Student: The target is a response regulator from Brevibacillus.

Target sequence: MNVIIVDDEPLALRRMARMLARVGGLNIQGQYREPRMALDKIVQAPPQAVFLDIQMPERNGIELAERILQEHPDTAIIFVTAYDEYAIKAFELNALDYLLKPIQYDRL

Starting minibinder: MRWLSREEIQEALLQIALEIVARGRPARIEMEPPPGLPPAVAPDGRVFLIQLPKDATYKLEKVGENVYRITVRDKDGRVYTYIMRIRYQ

All structures and binding outcomes here are computed, not measured.

What happens with leucine in place of the binder's Arg46?

Tutor: It is expected to hurt, so the starting design stays. Arg46 sits in a strand and forms a backbone hydrogen bond with target Ile77. Leucine could in principle make that bond too, but the variant cannot be placed reliably on the target, leaving the cause unclear.

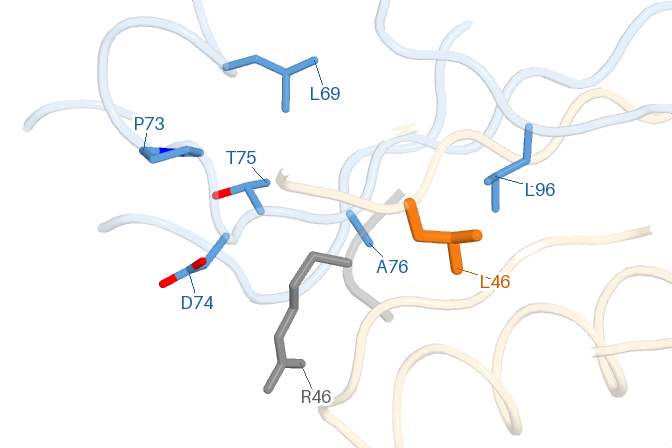
Leucine (orange) in place of Arg46 (gray), with target residues including Leu69, Pro73 and Asp74 in blue. Here and below, any dashes link polar atoms that lie close in one sampled model; the discussion ignores those that don't recur across predictions.

Student: And asparagine in place of Val21, in the first helix?

Tutor: That is also expected to hurt, and it is dropped. Valine rests against target Met1 and Ala76, whereas asparagine yields no dependable binding arrangement. A polar amide probably suits this nonpolar patch poorly.

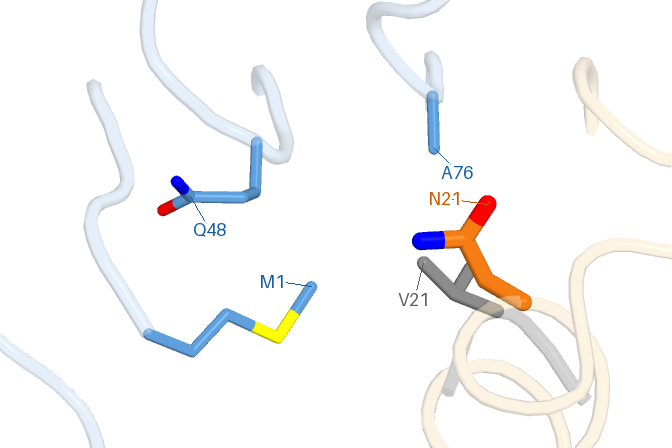
Asparagine in place of Val21, with target Met1, Gln48 and Ala76.

Student: What about alanine in place of Gln15, in the same helix?

Tutor: This mutation is expected to help, giving the best design so far. Both residues touch target Val23, but the binder shifts, and its Gln51 gains contact with target Ile88. A small, helix-favoring side chain may let the binder settle more comfortably.

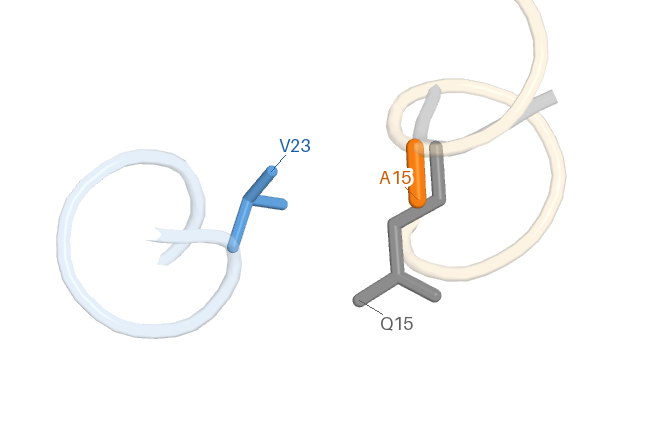
Alanine in place of Gln15, with target Val23.

Student: Building on that, how does methionine in place of Leu52 fare?

Tutor: Little change is expected, so leucine stays. In the best design so far, this strand residue only grazes target Tyr83. Methionine makes backbone hydrogen bonds with target Thr81 and Tyr83, and binder Pro53 meets that tyrosine, but binder Ala15 leaves target Val23. The changes may offset each other.

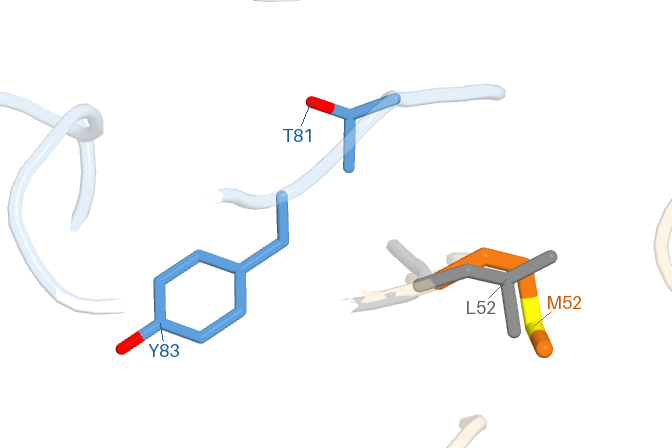
Methionine in place of Leu52, with target Thr81 and Tyr83.

Student: And glutamine in place of Ile50?

Tutor: It is expected to hurt badly and is discarded. Ile50 lies in the middle of the binder's pairing strand, its backbone hydrogen-bonded to target Phe79 and Thr81. With glutamine, no convincing complex emerges. Burying a polar side chain here may unsettle the whole pairing.

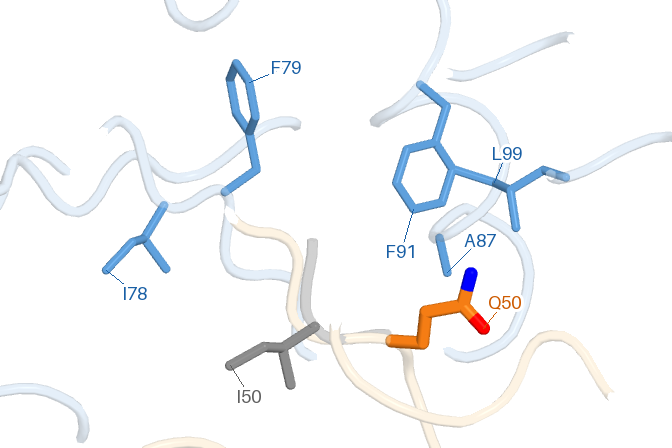
Glutamine in place of Ile50, with target residues including Ile78 and Phe79.

Student: What does isoleucine in place of Leu14 do?

Tutor: It is expected to help and is carried forward. This helix position keeps target Phe51 and trades target Met19 for Val80, so the different branching may fit the target's sheet better. Binder Glu7 also gains a salt bridge with target Arg22, and binder Leu18 reaches target Met1, although binder Ala15 loses target Val23.

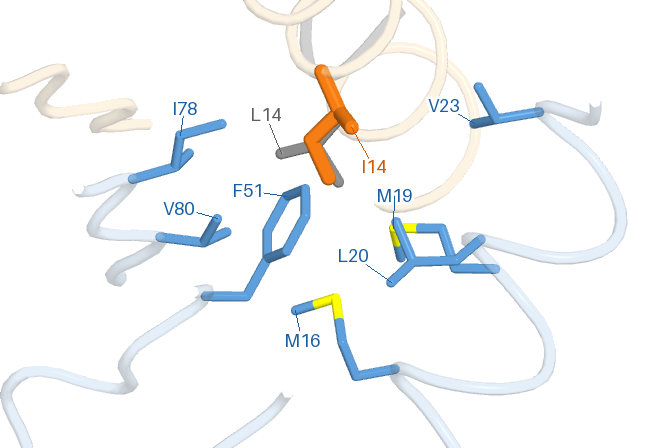
Isoleucine in place of Leu14, with target residues including Met19, Phe51 and Val80.

Student: How about phenylalanine in place of Val47, on the pairing strand?

Tutor: The ring is expected to hurt, so valine remains. Valine touches target Leu69, Phe79 and Leu100. Phenylalanine gives up the first and adds target Ile77, Leu96 and Leu99, while binder Pro43 and Arg46 lose target Pro102 and Leu69, respectively. Its bulk may displace its neighbors.

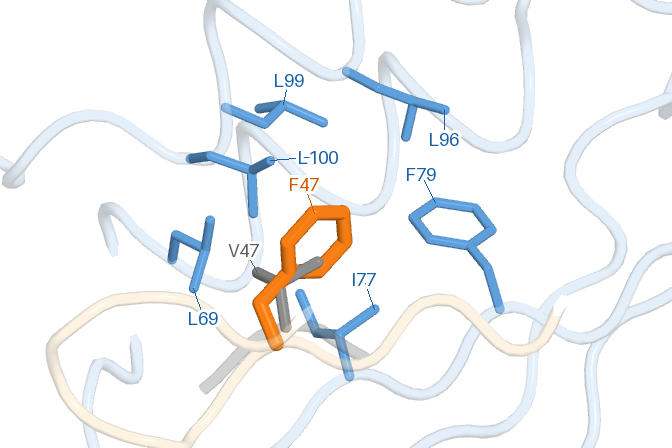
Phenylalanine in place of Val47, with target residues including Leu69, Phe79 and Leu100.

Student: And phenylalanine in place of Leu18, on the helix?

Tutor: This too is expected to hurt, and it is not kept. Leucine already lies against target Met1, Leu26, Phe51 and Ile78. The ring adds target Val3, Leu20 and Val23, but the salt bridge from binder Glu7 to target Arg22 disappears. Wider contact may come at the cost of how the helix sits.

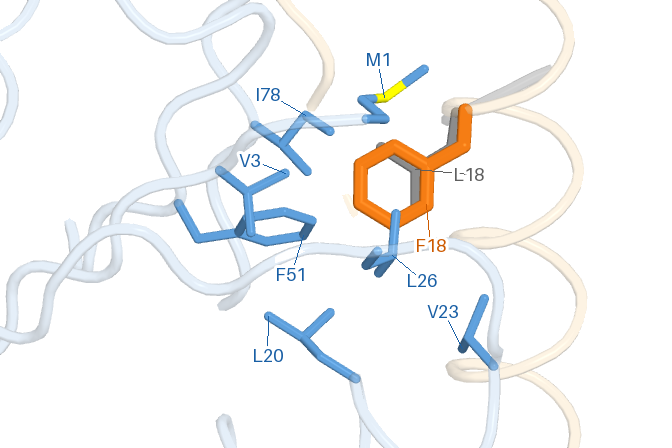
Phenylalanine in place of Leu18, with target residues including Leu26, Phe51 and Ile78.

Student: What comes of leucine in place of Arg6?

Tutor: It is expected to help, and this variant becomes the best design so far. Either residue, near the start of the helix, touches target Ala82, whose methyl group plausibly prefers a nonpolar partner. Binder Lys54 also gains packing and a backbone hydrogen bond with target Tyr83.

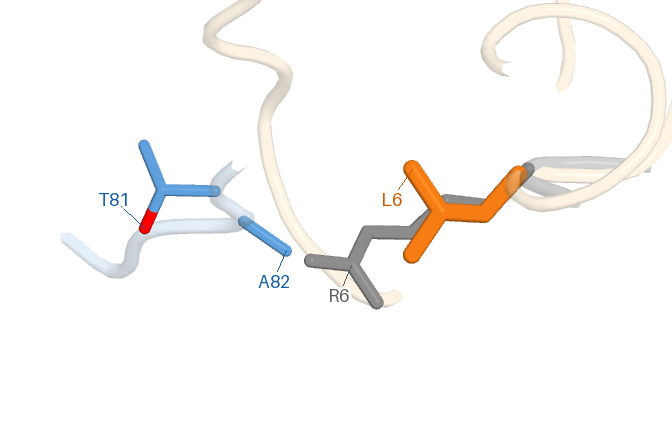
Leucine in place of Arg6, with target Thr81 and Ala82.

Student: And arginine in place of Gln51?

Tutor: No real difference is expected, so glutamine stays. Both side chains lie against target Thr81 and Tyr83 from the pairing strand, and the added charge finds no new partner.

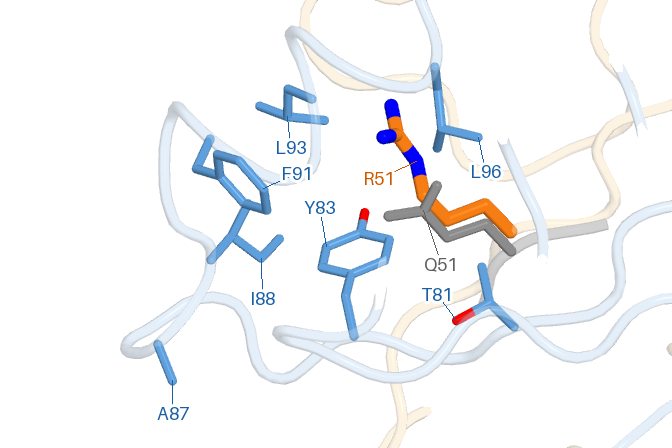
Arginine in place of Gln51, with target residues including Thr81 and Tyr83.

Student: What about tyrosine in place of Leu52?

Tutor: That mutation is expected to hurt and is set aside. Leucine by now has backbone hydrogen bonds with target Thr81 and Tyr83. Tyrosine keeps them and presses against target Thr81 and Ala82, but binder Leu6 loses that alanine. Despite added packing elsewhere, the rigid ring may crowd a spot that tolerated flexible methionine.

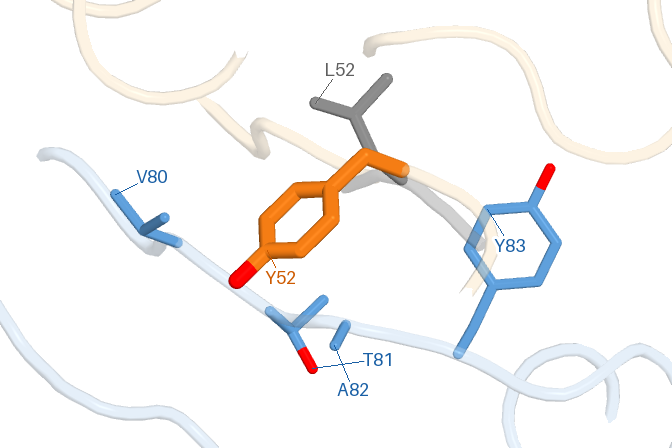
Tyrosine in place of Leu52, with target Val80, Thr81, Ala82 and Tyr83.

Student: How does leucine in place of Gln51 compare?

Tutor: It is expected to be neutral and is not adopted. Leucine keeps target Thr81 but loses Tyr83. Elsewhere, binder Arg46 gains hydrogen bonds to the target backbone, while binder Leu37 loses target Ile88. Position 51 seems tolerant of quite different chemistry.

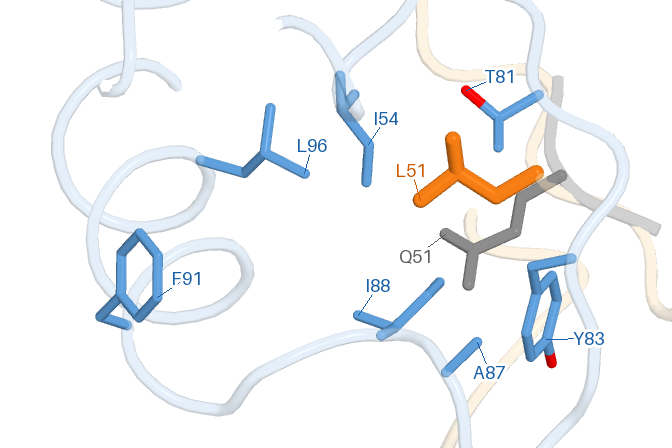
Leucine in place of Gln51, with target residues including Thr81, Tyr83 and Ile88.

Student: And glutamine in place of Pro53?

Tutor: Predicted binding is about the same, so proline remains. Both touch target Tyr83 at the end of the pairing strand, suggesting that this contact does not require proline's ring.

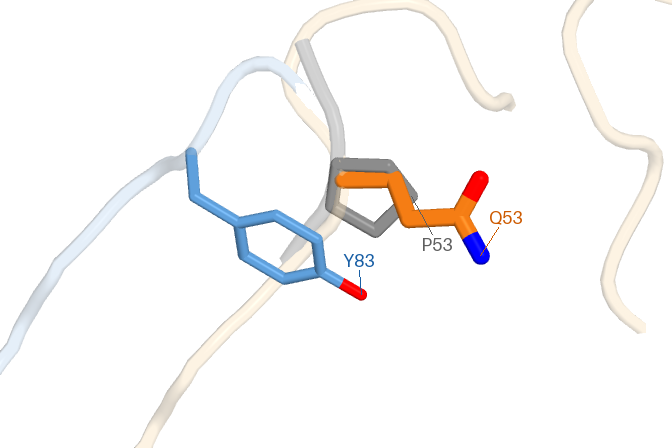
Glutamine in place of Pro53, with target Tyr83.

Student: What happens with valine in place of Leu49?

Tutor: It is expected neither to help nor to hurt, and leucine stays. This strand position keeps target Leu96 and adds Phe79 and Leu100, while binder Val47 loses target Leu100. The nonpolar packing seems mostly to be redistributed.

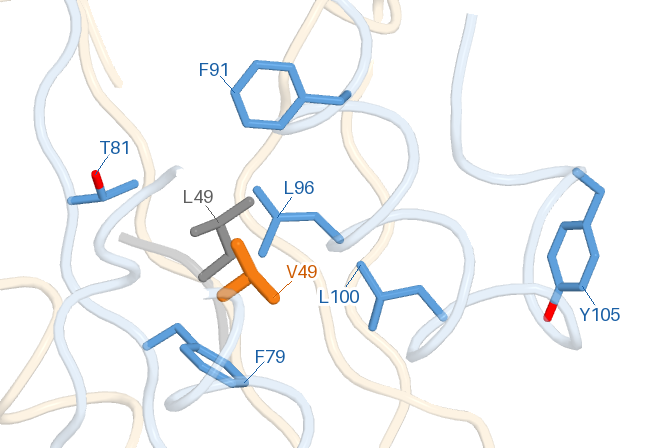
Valine in place of Leu49, with target residues including Phe79, Leu96 and Leu100.

Student: And phenylalanine in place of Ile50?

Tutor: This one is expected to hurt, so isoleucine is retained. The backbone hydrogen bonds survive, but the side chain moves from target Val80 to Ile78. Binder Lys54 loses its packing against target Ala82 and Tyr83, and binder Leu37 leaves target Ile88. Taken with the glutamine variant, this suggests that both shape and nonpolar character matter here.

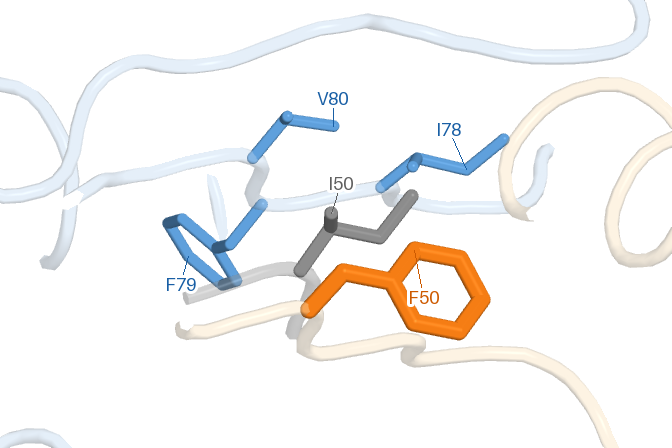
Phenylalanine in place of Ile50, with target Ile78, Phe79 and Val80.

Student: What about leucine in place of Val21?

Tutor: The prediction hardly moves, and valine stays. Leucine covers the same target Met1 and Ala76, though binder Leu18 slips off target Phe51 and Ile78. Unlike asparagine, it preserves the nonpolar surface this patch appears to want.

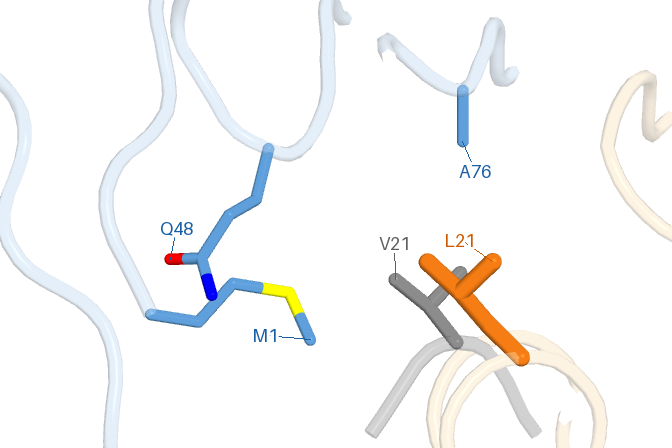
Leucine in place of Val21, with target Met1, Gln48 and Ala76.

Student: How does serine in place of Asp44 fare?

Tutor: No appreciable effect is expected, so it is left out. The aspartate, in a loop, only brushes target Pro102 and Ile103. Serine settles against that isoleucine, but binder Arg46 and Val47 both lose target Leu69, perhaps cancelling any benefit.

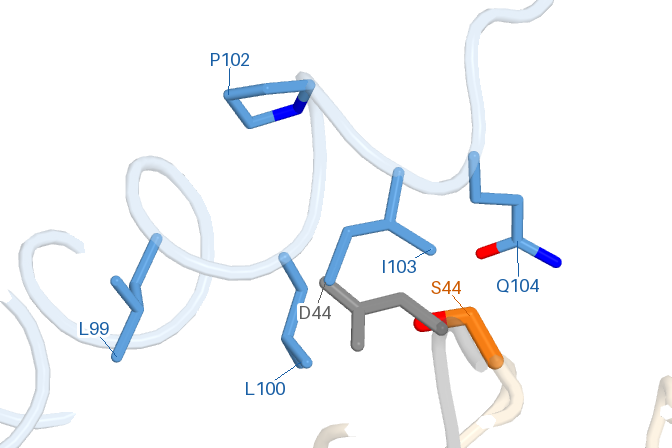
Serine in place of Asp44, with target residues including Pro102 and Ile103.

Student: And glutamate in place of Asp44?

Tutor: Again the expected effect is neutral, and aspartate remains. The longer side chain reaches target Leu100 and Tyr105, and binder Arg46 gains target Asp74, but the same contacts with target Leu69 are lost. Closer contact from this loop position seems to bring no net advantage.

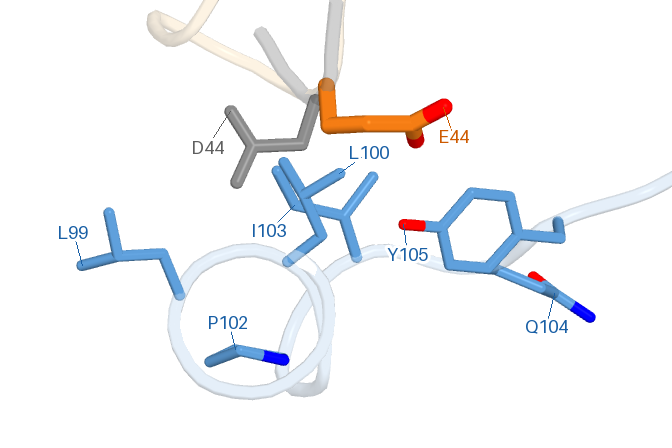
Glutamate in place of Asp44, with target residues including Leu100 and Tyr105.

Student: What does lysine in place of Pro43 do?

Tutor: It is expected to help and is kept. Proline, in the strand just before that loop, has no lasting contact with the target, whereas lysine lies against target Leu100. No salt bridge appears for it, so the gain may come from its long hydrocarbon stem or from freeing the strand of proline's constraints.

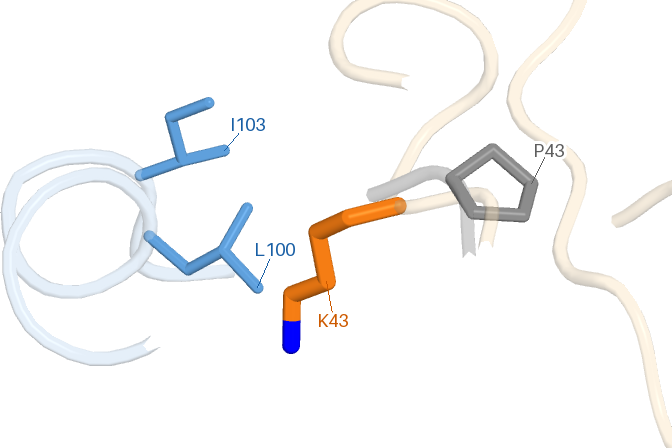
Lysine in place of Pro43, with target Leu100 and Ile103.

Student: Which design comes out best overall?

Tutor: The one combining leucine in place of Arg6, isoleucine in place of Leu14, alanine in place of Gln15 and lysine in place of Pro43. It is predicted to bind far better than the start, and its interface is modelled with confidence.

Its sequence: MRWLSLEEIQEALIAIALEIVARGRPARIEMEPPPGLPPAVAKDGRVFLIQLPKDATYKLEKVGENVYRITVRDKDGRVYTYIMRIRYQ

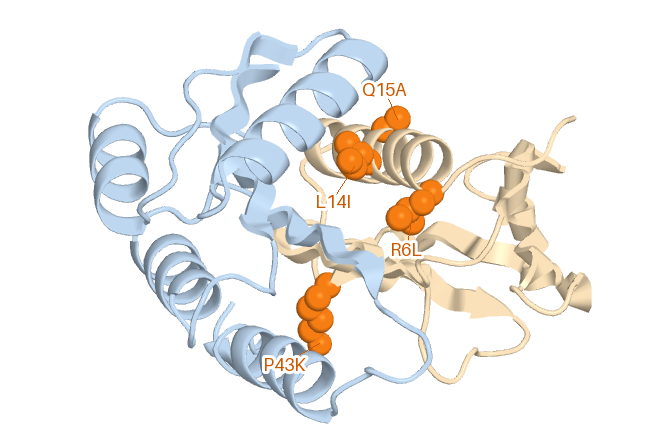
The whole final complex, with the target pale blue, the binder pale orange and side chains that differ from the start as orange spheres.

Student: So what does this target want from a binder?

Tutor: The predictions favor a paired strand with a helix beside it. Binder residues 46, 48, 50, 52 and 54 make backbone hydrogen bonds along target Ile77, Phe79, Thr81 and Tyr83. On that strand they favor arginine at 46, isoleucine at 50 and nonaromatic, nonpolar side chains at 47, 49 and 52, with lysine nearby at 43.

On the helix, they favor leucine at 6 and 18, isoleucine at 14, a small alanine at 15, and valine or leucine at 21. Alongside this nonpolar face, binder Glu7 forms salt bridges with target Arg15, Arg18 and Arg22, and binder Glu11 shares the last of these.

Binder positions 44, 51 and 53 tolerate the mutations tried. The predictions argue against polar amides at 21 and 50 and aromatic rings at 18, 47, 50 and 52, even where a ring touches more of the target.